# Tuning a minibinder against a helix-turn-helix protein

The target is a helix-turn-helix protein from Micrococcales.

Target sequence: MRGIAVERSPEGSFAARLREERRRRGLSQAEVAERLSARLEVTIDKSALARMERGERSIRLNEAVALAEILQVTLLRLVGESGDGPNARVRRALDELENAEVLLRAATEEVERRGAQVEEARARLAEVENRELAEDLRAEQ

Starting binder: HSKRKSVRRQIKELEKEIYKLYDYINAGDMEGFEEARERIIEKIPELRIQILKMYFNGEEDEED

Folding the sequences together gives this model.
């Protein structure tokens, strides 16, 4: 039988990543199907799981979430971050959302920076007020 | 018109909301800043779920 590297070929889709992670955990298709059925309270047999792994059966979002939990990996690891299977629009949308998170962090940091500037200005104002007090005492002349 | 907006359009609107945070910062309106920031934070996981639905359900983004 061929080694694990062949299963990461350009056909690397969710189905291929599912199979890879299942095999890495040492779980049979029947075991995963049984745990999936229990979590979703429906019947999903070994044959259905085998079809999922071959890309011959659609995988619903709730099934994908449960599979990630069973395999103890993040859902994003199963979706794939490479160009070997996932919808390019999905990857681009995820990248755009991550960029928005960076922009949000930058705005938050700007608040912190301006807060530091305000504290510095307040200290300078206190110095001016002390000088004006000294001038008031002198101006009594 | 449809209440459904594409995921990419929704992300662009989120970016506009984030840039609007600077209006609150410049005005010194920290209460408005925090309220707007919390709304933005709440939308991020919702958008992530919509993106994943595009992948698993095979649904096309309506604006594509």

Every structure and binding verdict here comes from computation, with no experimental measurement behind it.

## E15W, N26Y, L52I and F56E

What happens when both binder helices change at once?

Result: Predicted affinity falls, and the binder shifts. Its new Trp15 hydrogen-bonds to the target's Glu96, but Tyr26 gives up the hydrogen bond to target Arg114. Ile52 and Glu56 also let go of the greasy target patch around Leu61 and Leu75, which probably outweighs the gain. The starting design stays.

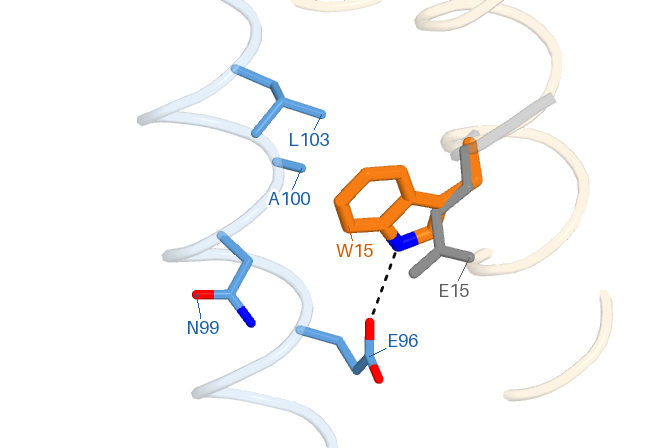
E15W beside target Glu96, Asn99, Ala100 and Leu103, with the old side chain gray, the new one orange and target residues blue. Here and below, any dashes link polar atoms that lie close in one sampled model; the text goes by what most predictions agree on, which may be fewer bonds.

## R8K, L14F, L21F and R37Y

Is there room for three more aromatic rings, along with a lysine?

Result: Computed binding goes down sharply. The binder's Arg8 had paired with target Glu96, and its Leu21 lay against target Ala107. Crowding is possible, but the mutant cannot be placed reliably, so the cause stays unknown.

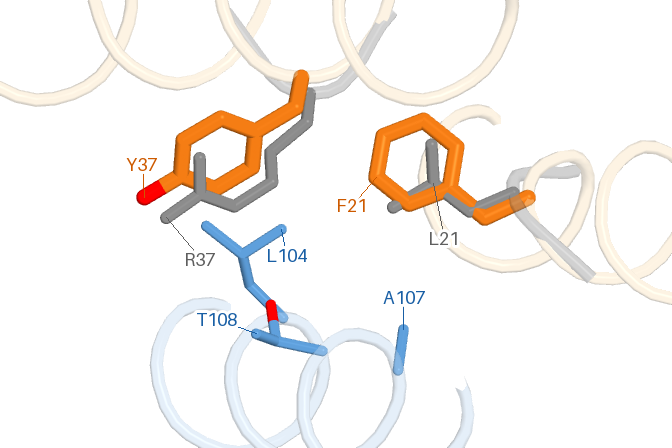
L21F and R37Y near target Leu104, Ala107 and Thr108.

## P45Y and I49V

What do a tyrosine and a valine do in the second helix?

Result: The mutant outperforms in silico and becomes the best design so far. Pro45 had no lasting partner, whereas Tyr45 reaches the target's Val65. Val49 settles against target Leu61, which isoleucine only grazed, and binder Arg48 gains a salt bridge to target Glu69. Removing a mid-helix proline may also steady the backbone, though neither change is tested alone.

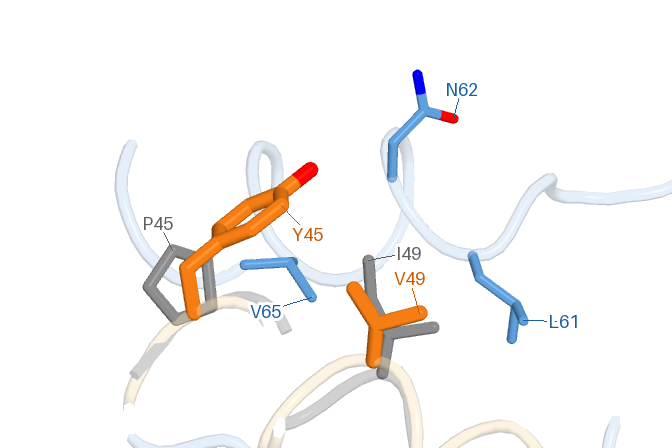
P45Y and I49V with target Leu61, Asn62 and Val65.

## I25K, I44L, L52F and Y55F

How does a new charge combine with three hydrophobic replacements?

Result: It comes out far behind in the prediction. The binder's Lys25 forms a salt bridge with target Glu110 but leaves Arg114. Phe55 keeps the tyrosine's neighbors yet lacks the hydroxyl to bond with the target backbone at Pro10. Binder Tyr22 loses its bond to the target backbone too, so the damage may be spread out.

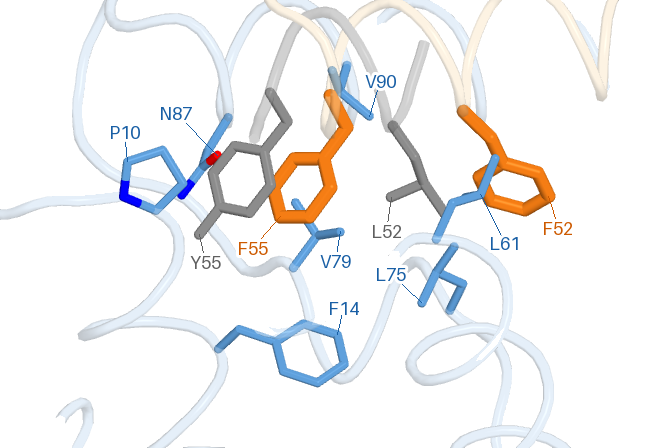
L52F and Y55F among target Pro10, Phe14, Leu61, Leu75, Val79 and Val90.

## I18W and I25V

Can one first-helix isoleucine grow while another shrinks?

Result: Predicted affinity falls steeply, and no trustworthy complex emerges. Binder Ile18 had nestled among target Ala100, Leu103 and Leu104, where tryptophan may be too large. Valine might also cover less of target Val111 than Ile25 did.

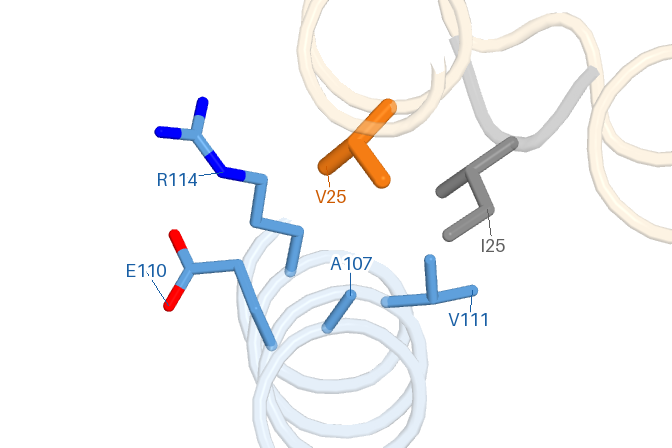
I25V facing target Ala107, Glu110, Val111 and Arg114.

## L21F

What does this phenylalanine do by itself?

Result: The change is predicted to be damaging. The ring keeps the target's Ala107 and adds Leu104, but binder Tyr22 and Asn26 lose their hydrogen bonds to the target's Ala107 backbone and Arg114. The extra bulk seems to disturb the fit at this end of the helix.

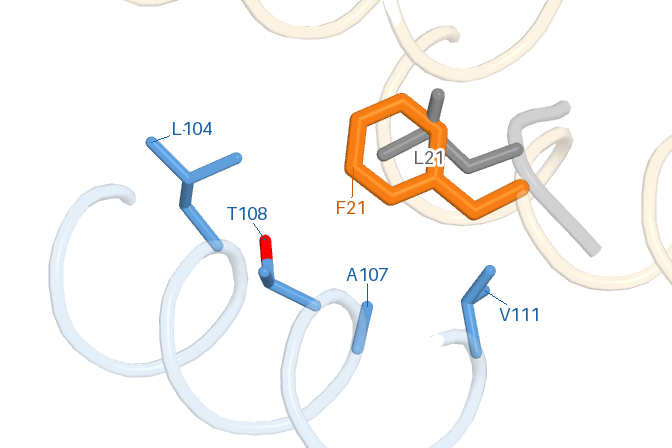
L21F near target Leu104, Ala107, Thr108 and Val111.

## E15V, N26A, R37Y and K53R

What if three polar side chains become more hydrophobic and a lysine becomes arginine?

Result: Computed binding goes up, making this the best design so far. Binder Val15 touches target Ala100 as well as Leu103, and Tyr37 rests on target Leu104 and Thr108, which arginine only skimmed. Ala26 gives up the hydrogen bond to target Arg114, while Arg53 stays on target Leu61. Better coverage of nonpolar surface is a plausible explanation.

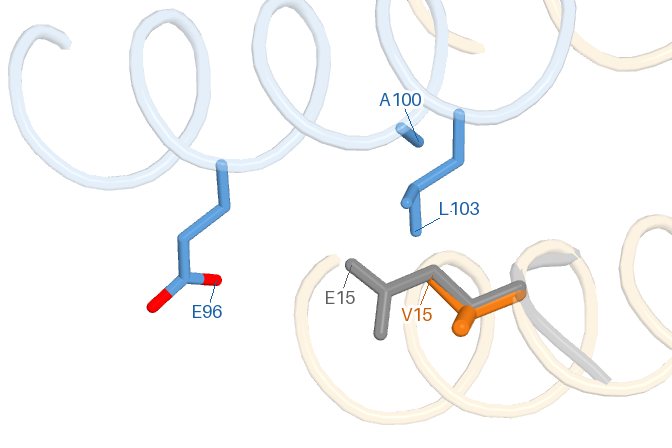
E15V beside target Glu96, Ala100 and Leu103.

## V49P

How does the second helix take a proline?

Result: This mutant underperforms in silico. Pro49 still meets the target's Leu61, but binder Tyr45, one turn away, comes off target Val65. Proline cannot donate a backbone hydrogen bond, so it may distort the helix.

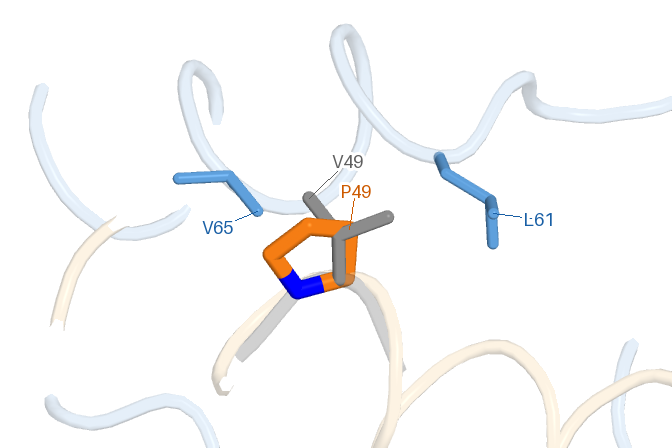
V49P with target Leu61 and Val65.

## Y19R, F33L, Y55K and F56L

Does the binder need these four aromatic rings?

Result: Without them, predicted affinity falls a long way. Binder Tyr55 and Phe56 had covered a broad target surface including Pro10, Phe14, Leu61 and Val90. Lys55 retains only Val79, despite a new hydrogen bond to target Ser13, and Leu56 retains only Phe14. Binder Arg19 also largely leaves target Leu103. Lost hydrophobic burial is the likely cost.

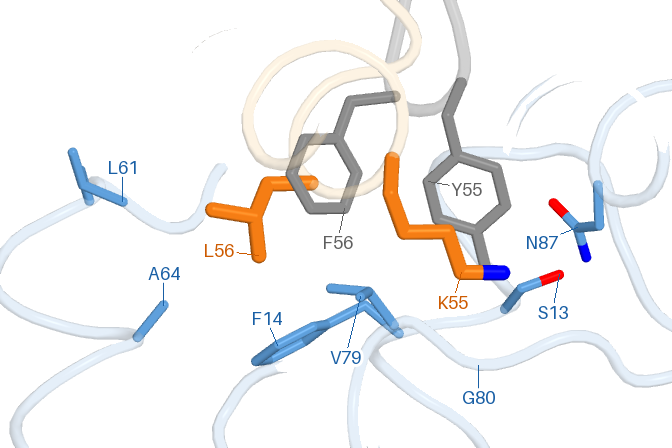
Y55K and F56L near target Ser13, Phe14, Leu61, Ala64 and Val79.

## L47Y

How does tyrosine compare with leucine midway along the second helix?

Result: Tyrosine comes out behind in the prediction. It touches the same target residue, Leu97, while binder Tyr45, Arg48 and Val49 lose their links to target Val65, Glu69 and Leu61, respectively. Making room for the ring may nudge the helix.

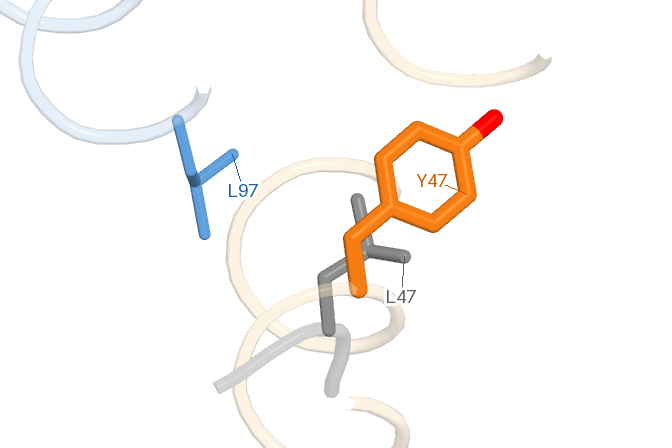
L47Y against target Leu97.

## R48K

Does it matter which positive side chain sits here?

Result: Lysine is predicted to be advantageous and joins the best design so far. Binder Arg48 formed salt bridges with target Glu69 and Glu101. Lys48 keeps only the latter, but adds target Leu97 to its existing neighbors Val65 and Leu75. Its slimmer chain may fit this hydrophobic site better while still delivering the charge.

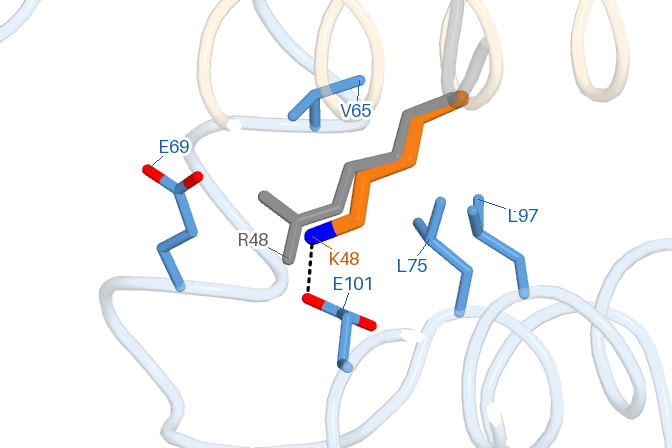
R48K among target Val65, Glu69, Leu75, Leu97 and Glu101.

## K48I and F56I

Can isoleucine stand in for both a lysine and a phenylalanine?

Result: Computed binding goes down heavily, with no dependable binding mode to inspect. Isoleucine can neither pair with the target's Glu101 nor match the reach of the binder's Phe56 ring, so either change could be responsible.

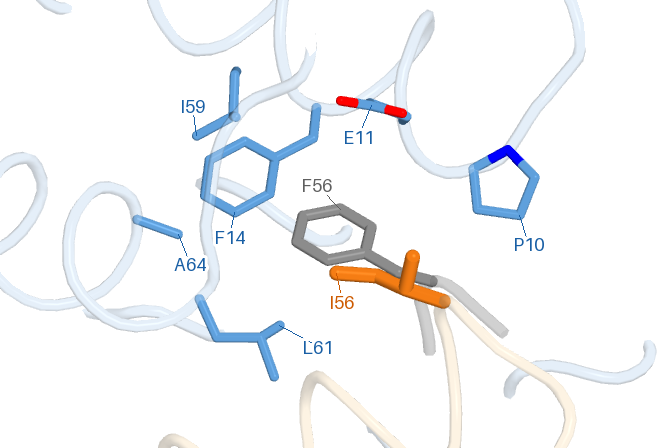
F56I near target Pro10, Glu11, Phe14, Leu61 and Ala64.

## I11L, I44A, Y45F and F56M

What comes of four swaps among largely hydrophobic side chains?

Result: The mutant underperforms by a wide margin in silico. Binder Leu11 keeps its partners, and Phe45 spreads further around target Val65. However, Ala44 no longer reaches target Leu97 or Glu101, and Met56 merely brushes target Leu61. The new contacts apparently cannot make up for these gaps.

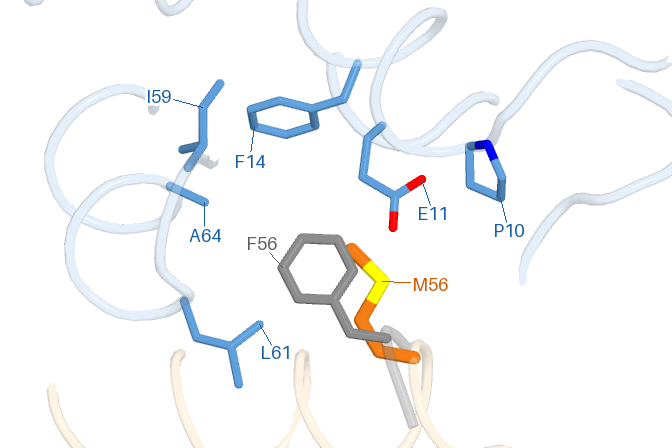
F56M with target Pro10, Glu11, Phe14, Leu61 and Ala64.

## Y37R and R53K

What happens when two positions return to their starting residues?

Result: The pair is predicted to be tolerated, with about the same binding, and is not carried forward. Binder Arg37 trades the ring's packing for a hydrogen bond to target Thr108, and Lys53 still touches target Leu61. This hints that E15V, N26A or both drove the earlier four-change gain.

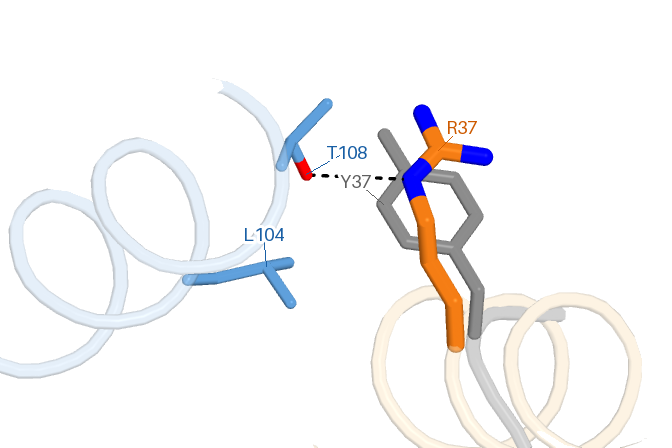
Y37R beside target Leu104 and Thr108.

## I18T

Does a small polar residue suit the middle of the first helix?

Result: Predicted affinity falls. Binder Thr18 keeps the target's Leu103 and Leu104 but loses Ala100. It probably underfills the site and puts a hydroxyl in greasy surroundings.

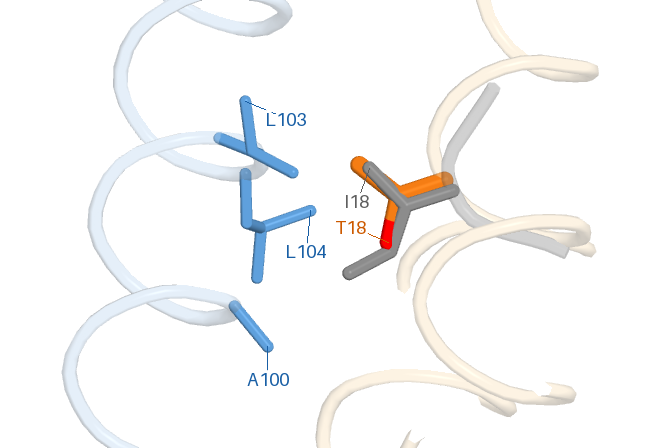
I18T among target Ala100, Leu103 and Leu104.

## I11P, Y37R, I40V and M54L

How does a first-helix proline fare alongside three second-helix changes?

Result: The mutant comes out behind in the prediction. Binder Pro11 loses target Ala93 and Leu97, and Leu54 loses target Arg89, while Val40 holds on to target Leu104. Since Y37R appeared in a neutral mutant, the proline is a likelier suspect, though it is not isolated.

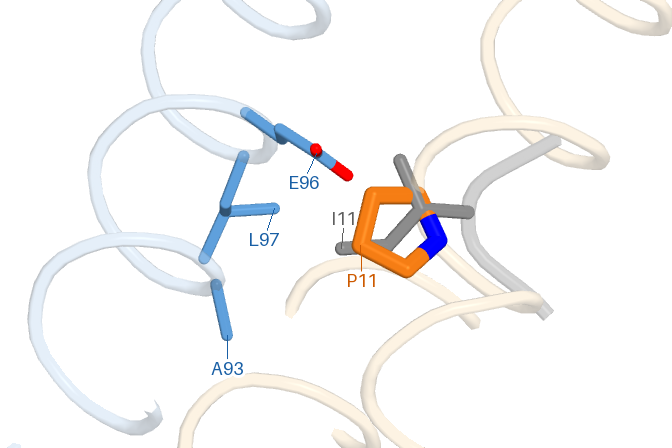
I11P near target Ala93, Glu96 and Leu97.

## The final design

The best design overall carries E15V, N26A, R37Y, P45Y, R48K, I49V and K53R. It far outperforms the start in silico, and its interface is modelled with confidence.

Final binder: HSKRKSVRRQIKELVKEIYKLYDYIAAGDMEGFEEAYERIIEKIYELKVQILRMYFNGEEDEED

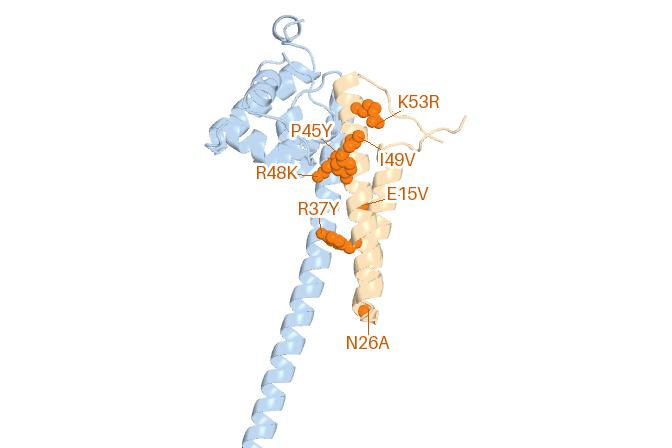
The final complex, with the target pale blue, the binder pale orange and the changed side chains as orange spheres.

## What this target wants from a binder

The predictions favor a snug hydrophobic face along the target helix running from Val90 to Val111. Binder positions 11, 18, 21, 25, 44, 47 and 51 supply it with isoleucine and leucine. Single changes argue against rings at 21 and 47 and a small polar residue at 18.

Rings appear to belong elsewhere. Binder Tyr22 and Tyr55 combine packing with hydrogen bonds to the target backbone, and Phe56 covers the target's Phe14, Leu61 and Ala64. Every mutant replacing Tyr55 or Phe56 lowers predicted affinity, although each carries other changes.

At binder position 48, the predictions prefer lysine to arginine, lying across hydrophobic residues and pairing with target Glu101. Tyr45 and Val49 together extend the interface over target Val65 and Leu61, and Val15 suits the surface near target Leu103, while positions 37 and 53 look flexible. Avoid proline in the contacting helices, and be wary of extra bulk that gains a contact by dislodging its neighbors.